Engineer: The target is a MerR-type DNA-binding transcriptional regulator from Actinomycetes, possibly a single domain of it: MDVRVKAEIGRVMKIGELAQRTGVSVRALRYYDEQGLLRPQRTPGGYREFDPRDVVLVARIQTLISAGLNTDLIAEVLHCFSDGGAGETPSPTCAEMVAELSAARDRMLGRIEQLEESCRLLAAIIDAAPQPA

The starting binder is a nanobody: QVQLVESGGGLVQAGGSLRLSCAASGSTSLGFIMGWYRQAPGKQRELVAVIDPGGITYYADSVEGRSTISSDNAKNTVYLQLSSLKPEDTAVYYCNAYRVSSGGGSGEYDYWGQGTQVTVSS

In silico complex, binder last:
Amino acid sequence: MDVRVKAEIGRVMKIGELAQRTGVSVRALRYYDEQGLLRPQRTPGGYREFDPRDVVLVARIQTLISAGLNTDLIAEVLHCFSDGGAGETPSPTCAEMVAELSAARDRMLGRIEQLEESCRLLAAIIDAAPQPA
Amino acid sequence: QVQLVESGGGLVQAGGSLRLSCAASGSTSLGFIMGWYRQAPGKQRELVAVIDPGGITYYADSVEGRSTISSDNAKNTVYLQLSSLKPEDTAVYYCNAYRVSSGGGSGEYDYWGQGTQVTVSS
Repeated sequence: MDVRVKAEIGRVMKIGELAQRTGVSVRALRYYDEQGLLRPQRTPGGYREFDPRDVVLVARIQTLISAGLNTDLIAEVLHCFSDGGAGETPSPTCAEMVAELSAARDRMLGRIEQLEESCRLLAAIIDAAPQPA
Repeated sequence: QVQLVESGGGLVQAGGSLRLSCAASGSTSLGFIMGWYRQAPGKQRELVAVIDPGGITYYADSVEGRSTISSDNAKNTVYLQLSSLKPEDTAVYYCNAYRVSSGGGSGEYDYWGQGTQVTVSS
């Protein structure tokens, strides 16, 4: 396959369109690129070009940030799991990373429980409201 | 190294449905974004749908509401269900596996299948 296959995909977007489609600020997207979490192509004028796969990649990054992970940890996750199937013993930092991911998951589960309780309360209030005719 | 093999293409009448399959061989990981693209004669290859292993999806406007991308991670297979097919959907459909390099390094992995023909007759 020709090295130019990516350029032949056709639909490219600049950082402003990616921001609009993902709901993420241009500043945050530049930061993700600087951290190595995005790898946009550059125009001859130096502008970043993105493709539809970057929409999913940004959504993934946002999900992990919402779970309480910073970009350094997100990058570390990719390192550990990209290399983990090669038969090597995981490093101590990968074991600490798994512990941090477990704690983040447990915090998210706790927040879900709190929201469910809040929803139950709202439902009870609504059910007790005066019934319209 | 990843190899992708598409199947399920063929001739179908307008209004019909098809399910395309993409079997991946080699090392695929949670880091790969899988997708379907299509190319009609004389046109540029365009997105149809993409999915990550966690289930995040994105669809092109032209197939929204008429397509479903899904994955079976145990079989290393990604599916594209197309319904309400139109003659405009006639194209070669390509599977793609894409990943940004891990760790402190930079780079990307971008693998494509050879394509499967879908022809929609009026």

Where does it sit?

Analyst: On a largely helical surface. Everything I say about binding comes from computed structures, not from measurement. Numbering runs sequentially along each chain, without an antibody scheme.

The nanobody's I33, V50 and I56 gather around target V56. Two target arginines flank this hydrophobic patch. R60 forms a salt bridge with binder D52, while R53 has a hydrogen bond with binder N96, a salt bridge with D110 and a contact with Y98. The long CDR3 loop also reaches target K6, R39 and L78.

Engineer: With that as the baseline, what does N96->K do at the base of CDR3?

Analyst: The predicted effect is negative. Asparagine hydrogen-bonds to target R53, whereas the lysine variant has no reliable placement on the target. A longer, positive side chain is probably a poor neighbour for that arginine.

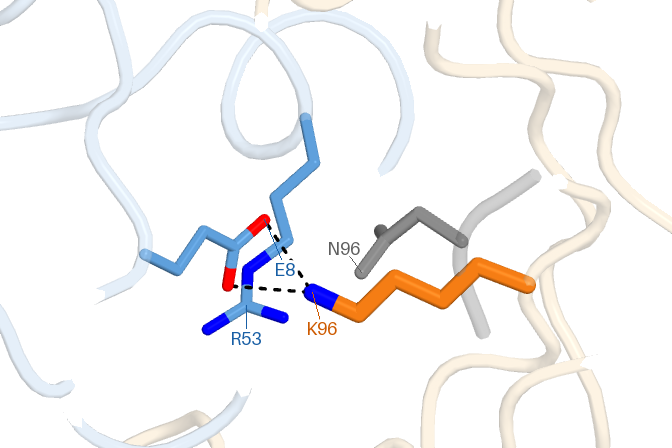
N96->K near target E8 and R53, with the old side chain in gray, the new one in orange and target residues in blue. Throughout, dashed lines are the polar contacts of just the one model drawn; the text follows the consensus of the predictions, so the two can differ.

Engineer: And S106->T, further along CDR3?

Analyst: Predicted affinity is essentially unchanged. Serine only grazes target R39 and threonine has no consistent partner, so there seems to be little at stake here.

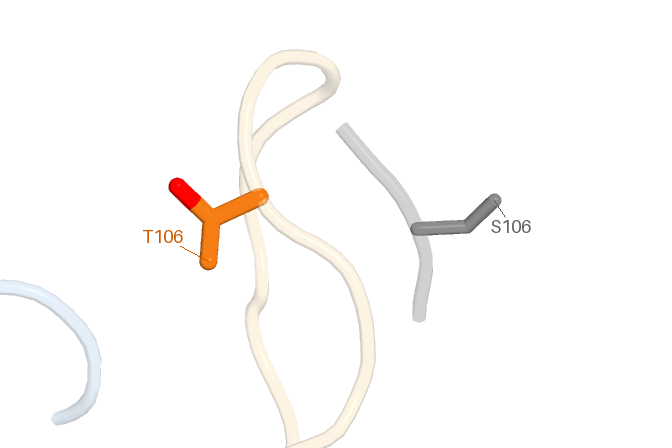
S106->T, with the old binder laid onto the new pose and no target residue close enough to draw.

Engineer: What about I33->V + I56->V, in CDR1 and CDR2?

Analyst: The modelled interface deteriorates. Binder I33 rests against target V56 and L57, and I56 against V56, A59 and R60. With two valines, the prediction cannot settle on a pose. Each replacement removes a carbon, which may leave the hydrophobic patch underfilled, but either could be responsible.

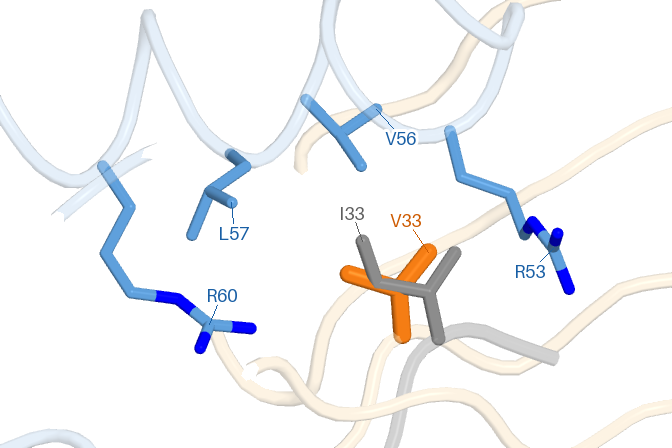
I33->V with target R53, V56, L57 and R60.

Engineer: How does L30->F in CDR1 fare with G103->R + E108->Y in CDR3?

Analyst: Predicted affinity increases. Leucine hardly reaches target R60, while the larger F30 lies against R60 and V77. Glycine only skims target A75, whereas R103 leans on it, forms a salt bridge with D72 and hydrogen-bonds to Q35, including its backbone. Position 108 trades a salt bridge with target K6 for contacts and backbone hydrogen bonds with V3 and R4.

Binder F32 and G105 also gain backbone hydrogen bonds, to target R60 and R39 respectively. The longer reach plausibly helps, though the credit cannot be divided. This variant becomes the baseline.

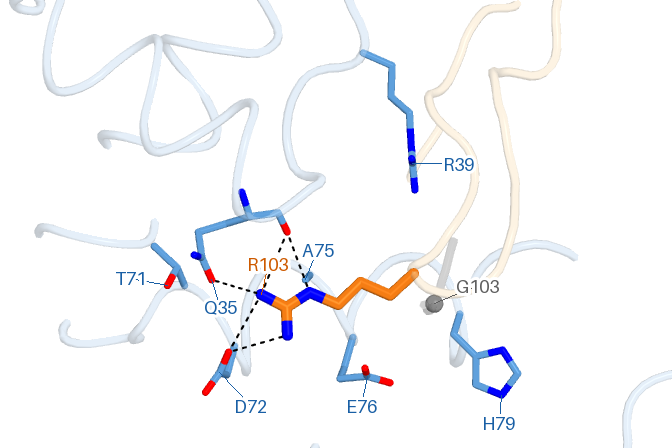
G103->R with target Q35, D72, A75 and neighbouring residues.

Engineer: What happens with N96->W + G107->D, both in CDR3?

Analyst: That variant is inferior by the score, and its pose is uncertain. It replaces the asparagine bonded to target R53 and a glycine that brushes R39. Tryptophan, like lysine, may be too large for position 96, although aspartate could also restrict a loop that needs glycine's flexibility.

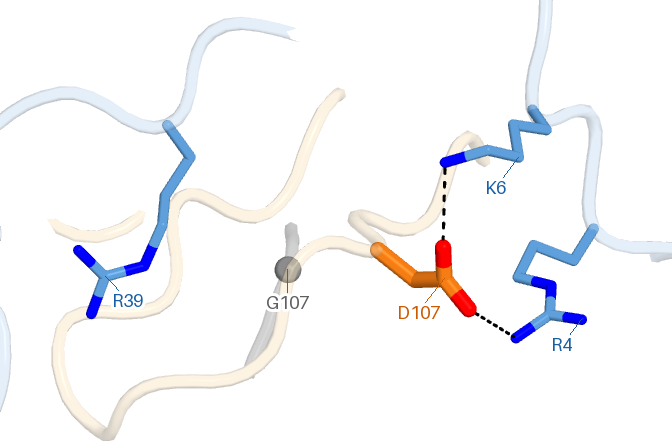
G107->D with target R4, K6 and R39.

Engineer: And G105->D alone, in the same loop?

Analyst: The predicted effect is neutral. The glycine's backbone hydrogen bond to target R39 disappears, and aspartate finds no lasting partner. Binder F30 also loses target R60, and R103 loses its bonds to Q35. The contacts do not explain why this costs so little.

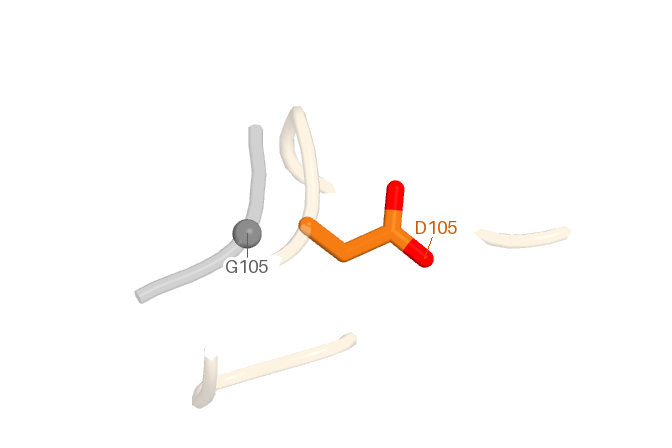
G105->D, with no target residue near enough to be drawn.

Engineer: In CDR1, what comes of S27->T + F30->Y?

Analyst: The variant is about level by the score. Serine sits against target D83, which threonine only brushes. Tyrosine makes glancing contacts with target R60, V77, L78 and C80, where phenylalanine fits more closely against the first two. A new backbone hydrogen bond from binder V100 to target H79 may compensate. The baseline stays.

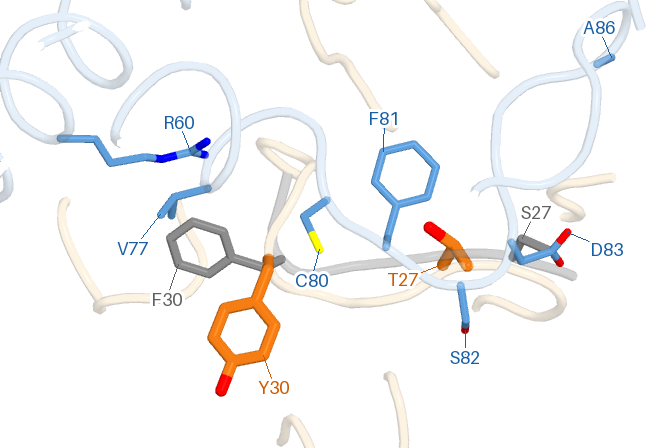
S27->T + F30->Y with target R60, V77, F81, D83 and nearby residues.

Engineer: What does Y108->R do in CDR3?

Analyst: Predicted affinity holds steady. The side chain leaves target V3 and R4 for a salt bridge with D54 and hydrogen bonds to the backbone of L38 and R39, but comes close to the like-charged R53. Binder Y98 gains a hydrogen bond to target D54, while Y58 loses its packing with R21. Gains and costs appear to cancel.

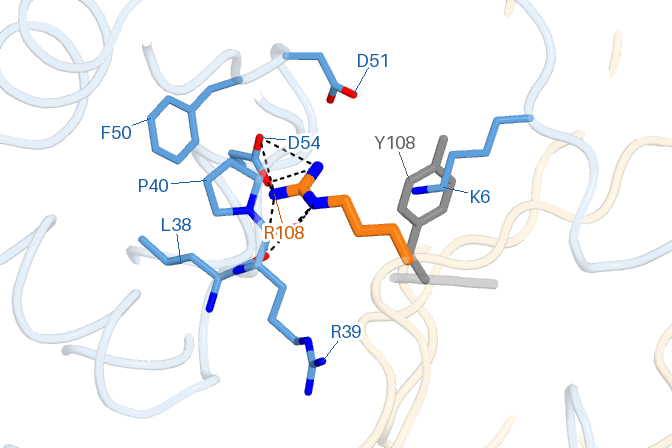
Y108->R with target L38, R39, D54 and their neighbours.

Engineer: How about S29->T in CDR1 + R103->K in CDR3?

Analyst: The modelled interface is no better or worse overall. Threonine loses serine's hydrogen bonds to the backbone of target F81 and S82. Lysine keeps the salt bridge with target D72 but drops arginine's contacts with Q35 and A75. Binder F30 exchanges target R60 for F81, and F32 and G105 lose their backbone bonds. The charge pair may be what matters most at 103, but this variant does not isolate it.

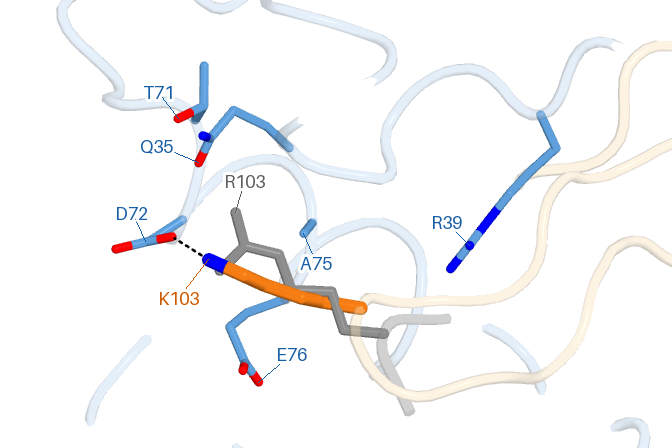
R103->K with target residues including Q35, D72 and A75.

Engineer: What about S27->R in CDR1?

Analyst: There is no clear predicted effect. Arginine could pair with target D83, which serine touches, yet it only skims D83, G84 and A86. A salt bridge to D83 does appear, but from binder R99, and without an overall gain.

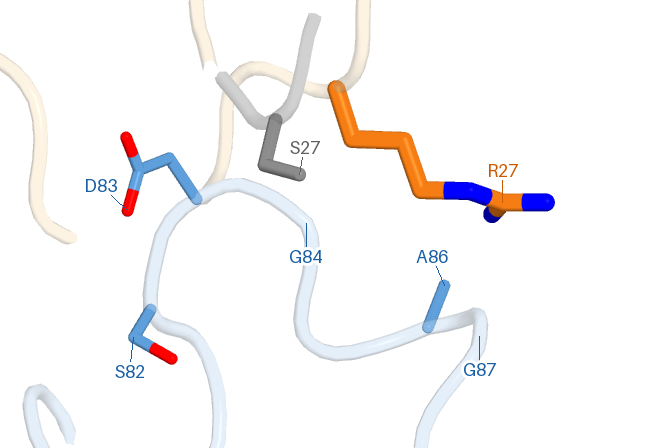
S27->R with target D83, G84, A86 and adjacent residues.

Engineer: And S27->H?

Analyst: Predicted affinity stays about the same. Histidine has a lighter contact with target D83 than serine does. With threonine and arginine also tolerated, position 27 looks peripheral, and serine stays.

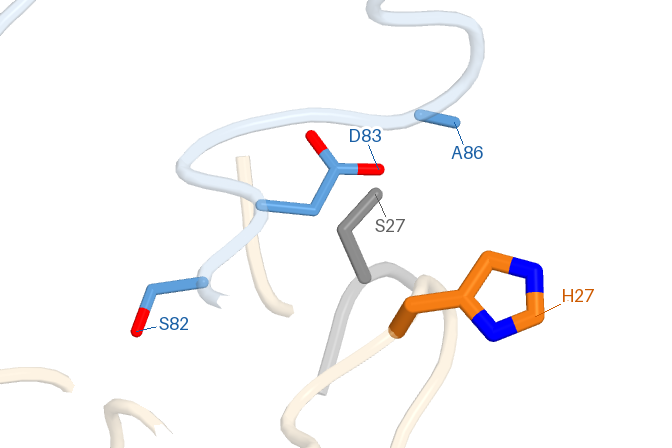
S27->H with target S82, D83 and A86.

Engineer: What does Y98->L do in CDR3?

Analyst: The modelled interface improves. Both side chains lie against target R53, but with leucine the pose shifts. Binder F30 gains target F81, V100 moves from R39 to L57, and Y108 hydrogen-bonds to the backbone of R39. Binder G31 loses its backbone bond to target R60, and L47 leaves P52. The smaller side chain may let the nanobody settle more comfortably around R53. This is now the baseline.

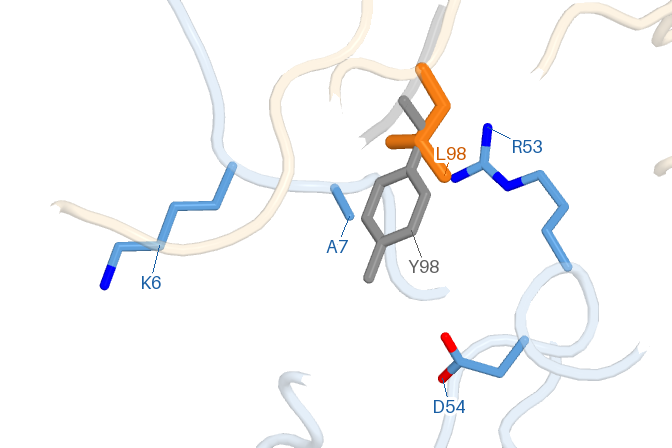
Y98->L with target K6, A7, R53 and D54.

Engineer: How does S29->K in CDR1 + D110->Y in CDR3 turn out?

Analyst: Predicted affinity decreases sharply. Lysine still touches target F81 but lacks serine's hydrogen bond to its backbone. Tyrosine rests against target R53 and hydrogen-bonds to D51, but cannot reproduce aspartate's salt bridge with R53. I suspect that lost charge pair, since the earlier S29->T variant gave up backbone bonds without harm. Lysine's own size or charge could still contribute.

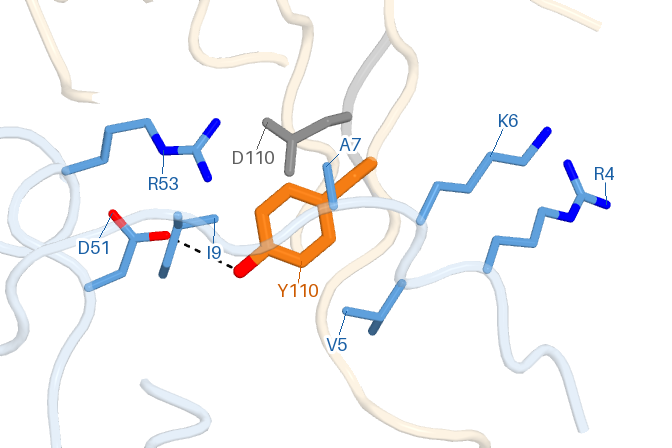
D110->Y with target D51, R53 and surrounding residues.

Engineer: And P53->S in CDR2 + S102->A in CDR3?

Analyst: The score does not separate it from the baseline. Proline and serine both just graze target R60. Alanine retains the hydrogen bond to target R39, which uses the binder's backbone and so needs no hydroxyl, and adds contacts with A75 and L78. Binder F30 also reaches target L64, V77 and L78. These extra contacts bring no evident benefit, so neither replacement is kept.

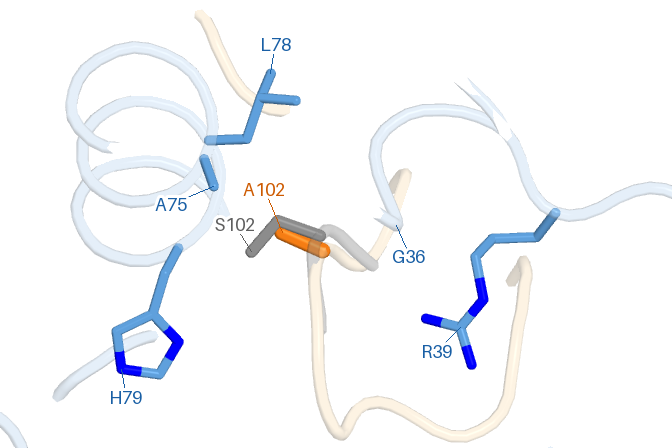
S102->A with target R39, A75, L78 and nearby residues.

Engineer: What about I33->L in CDR1 + Y109->I in CDR3?

Analyst: This variant is superior by the score. Leucine covers target V56 and L57 as isoleucine does, keeping the bulk that valine lacks. Position 109 gives up tyrosine's contact with target V3 and has no stable partner.

Binder V100 and G105 gain backbone hydrogen bonds to target S82 and R39 respectively, and Y108 meets L57. In exchange, binder F32 loses its bond to target R60, V50 leaves V56, and D52 lies less closely against R60. A reseating of CDR3 may explain the gain, but neither replacement can be singled out. Both are carried forward.

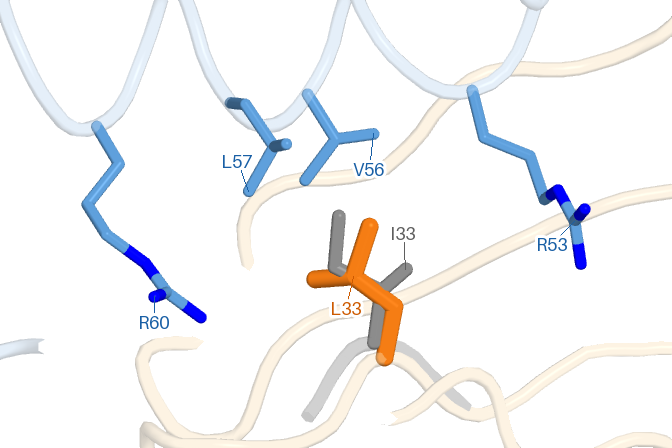
I33->L with target R53, V56, L57 and R60.

Engineer: Which design comes out best overall?

Analyst: That one, carrying L30->F + I33->L + Y98->L + G103->R + E108->Y + Y109->I: QVQLVESGGGLVQAGGSLRLSCAASGSTSFGFLMGWYRQAPGKQRELVAVIDPGGITYYADSVEGRSTISSDNAKNTVYLQLSSLKPEDTAVYYCNALRVSSRGGSGYIDYWGQGTQVTVSS

It is far superior to the start by the score, although its predicted interface is only moderately confident.

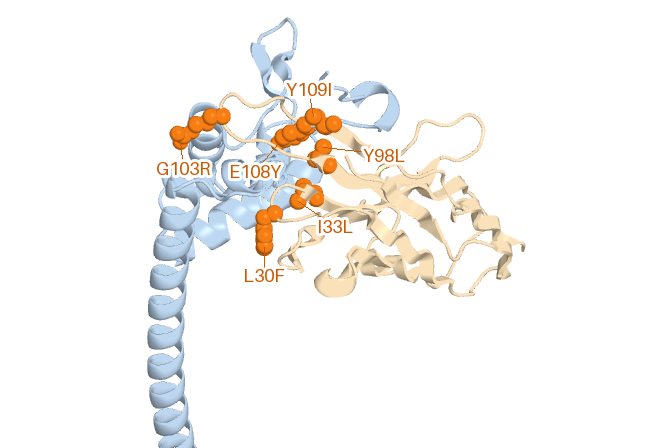
The whole final complex, with the target in pale blue, the binder in pale orange and side chains that differ from the start as orange spheres.

Engineer: So what does this target want from a binder?

Analyst: The predictions favor complementary partners for its two central arginines. Target R53 takes a small polar N96, an acidic D110 and leucine over tyrosine at 98, with framework Y37, L47 and V50 around it. Target R60 takes the acidic D52 and an aromatic F30, which also reaches F81. Between them, target V56 and L57 suit full-sized aliphatic side chains, L33 and I56.

Further out, the favored design has a positive residue at 103 for target D72, Y58 and D61 for R21, and Y108 against R39, D54 and L57. CDR3 backbone bonds hold target R39 and S82. Binder positions 27 and 106 offer little with the replacements tried.

The predictions argue against lysine at 96 and against shrinking 33 and 56 together. With less certainty, because each came paired with another replacement, they also warn against tryptophan at 96, aspartate at 107, lysine at 29 and giving up the negative charge at 110.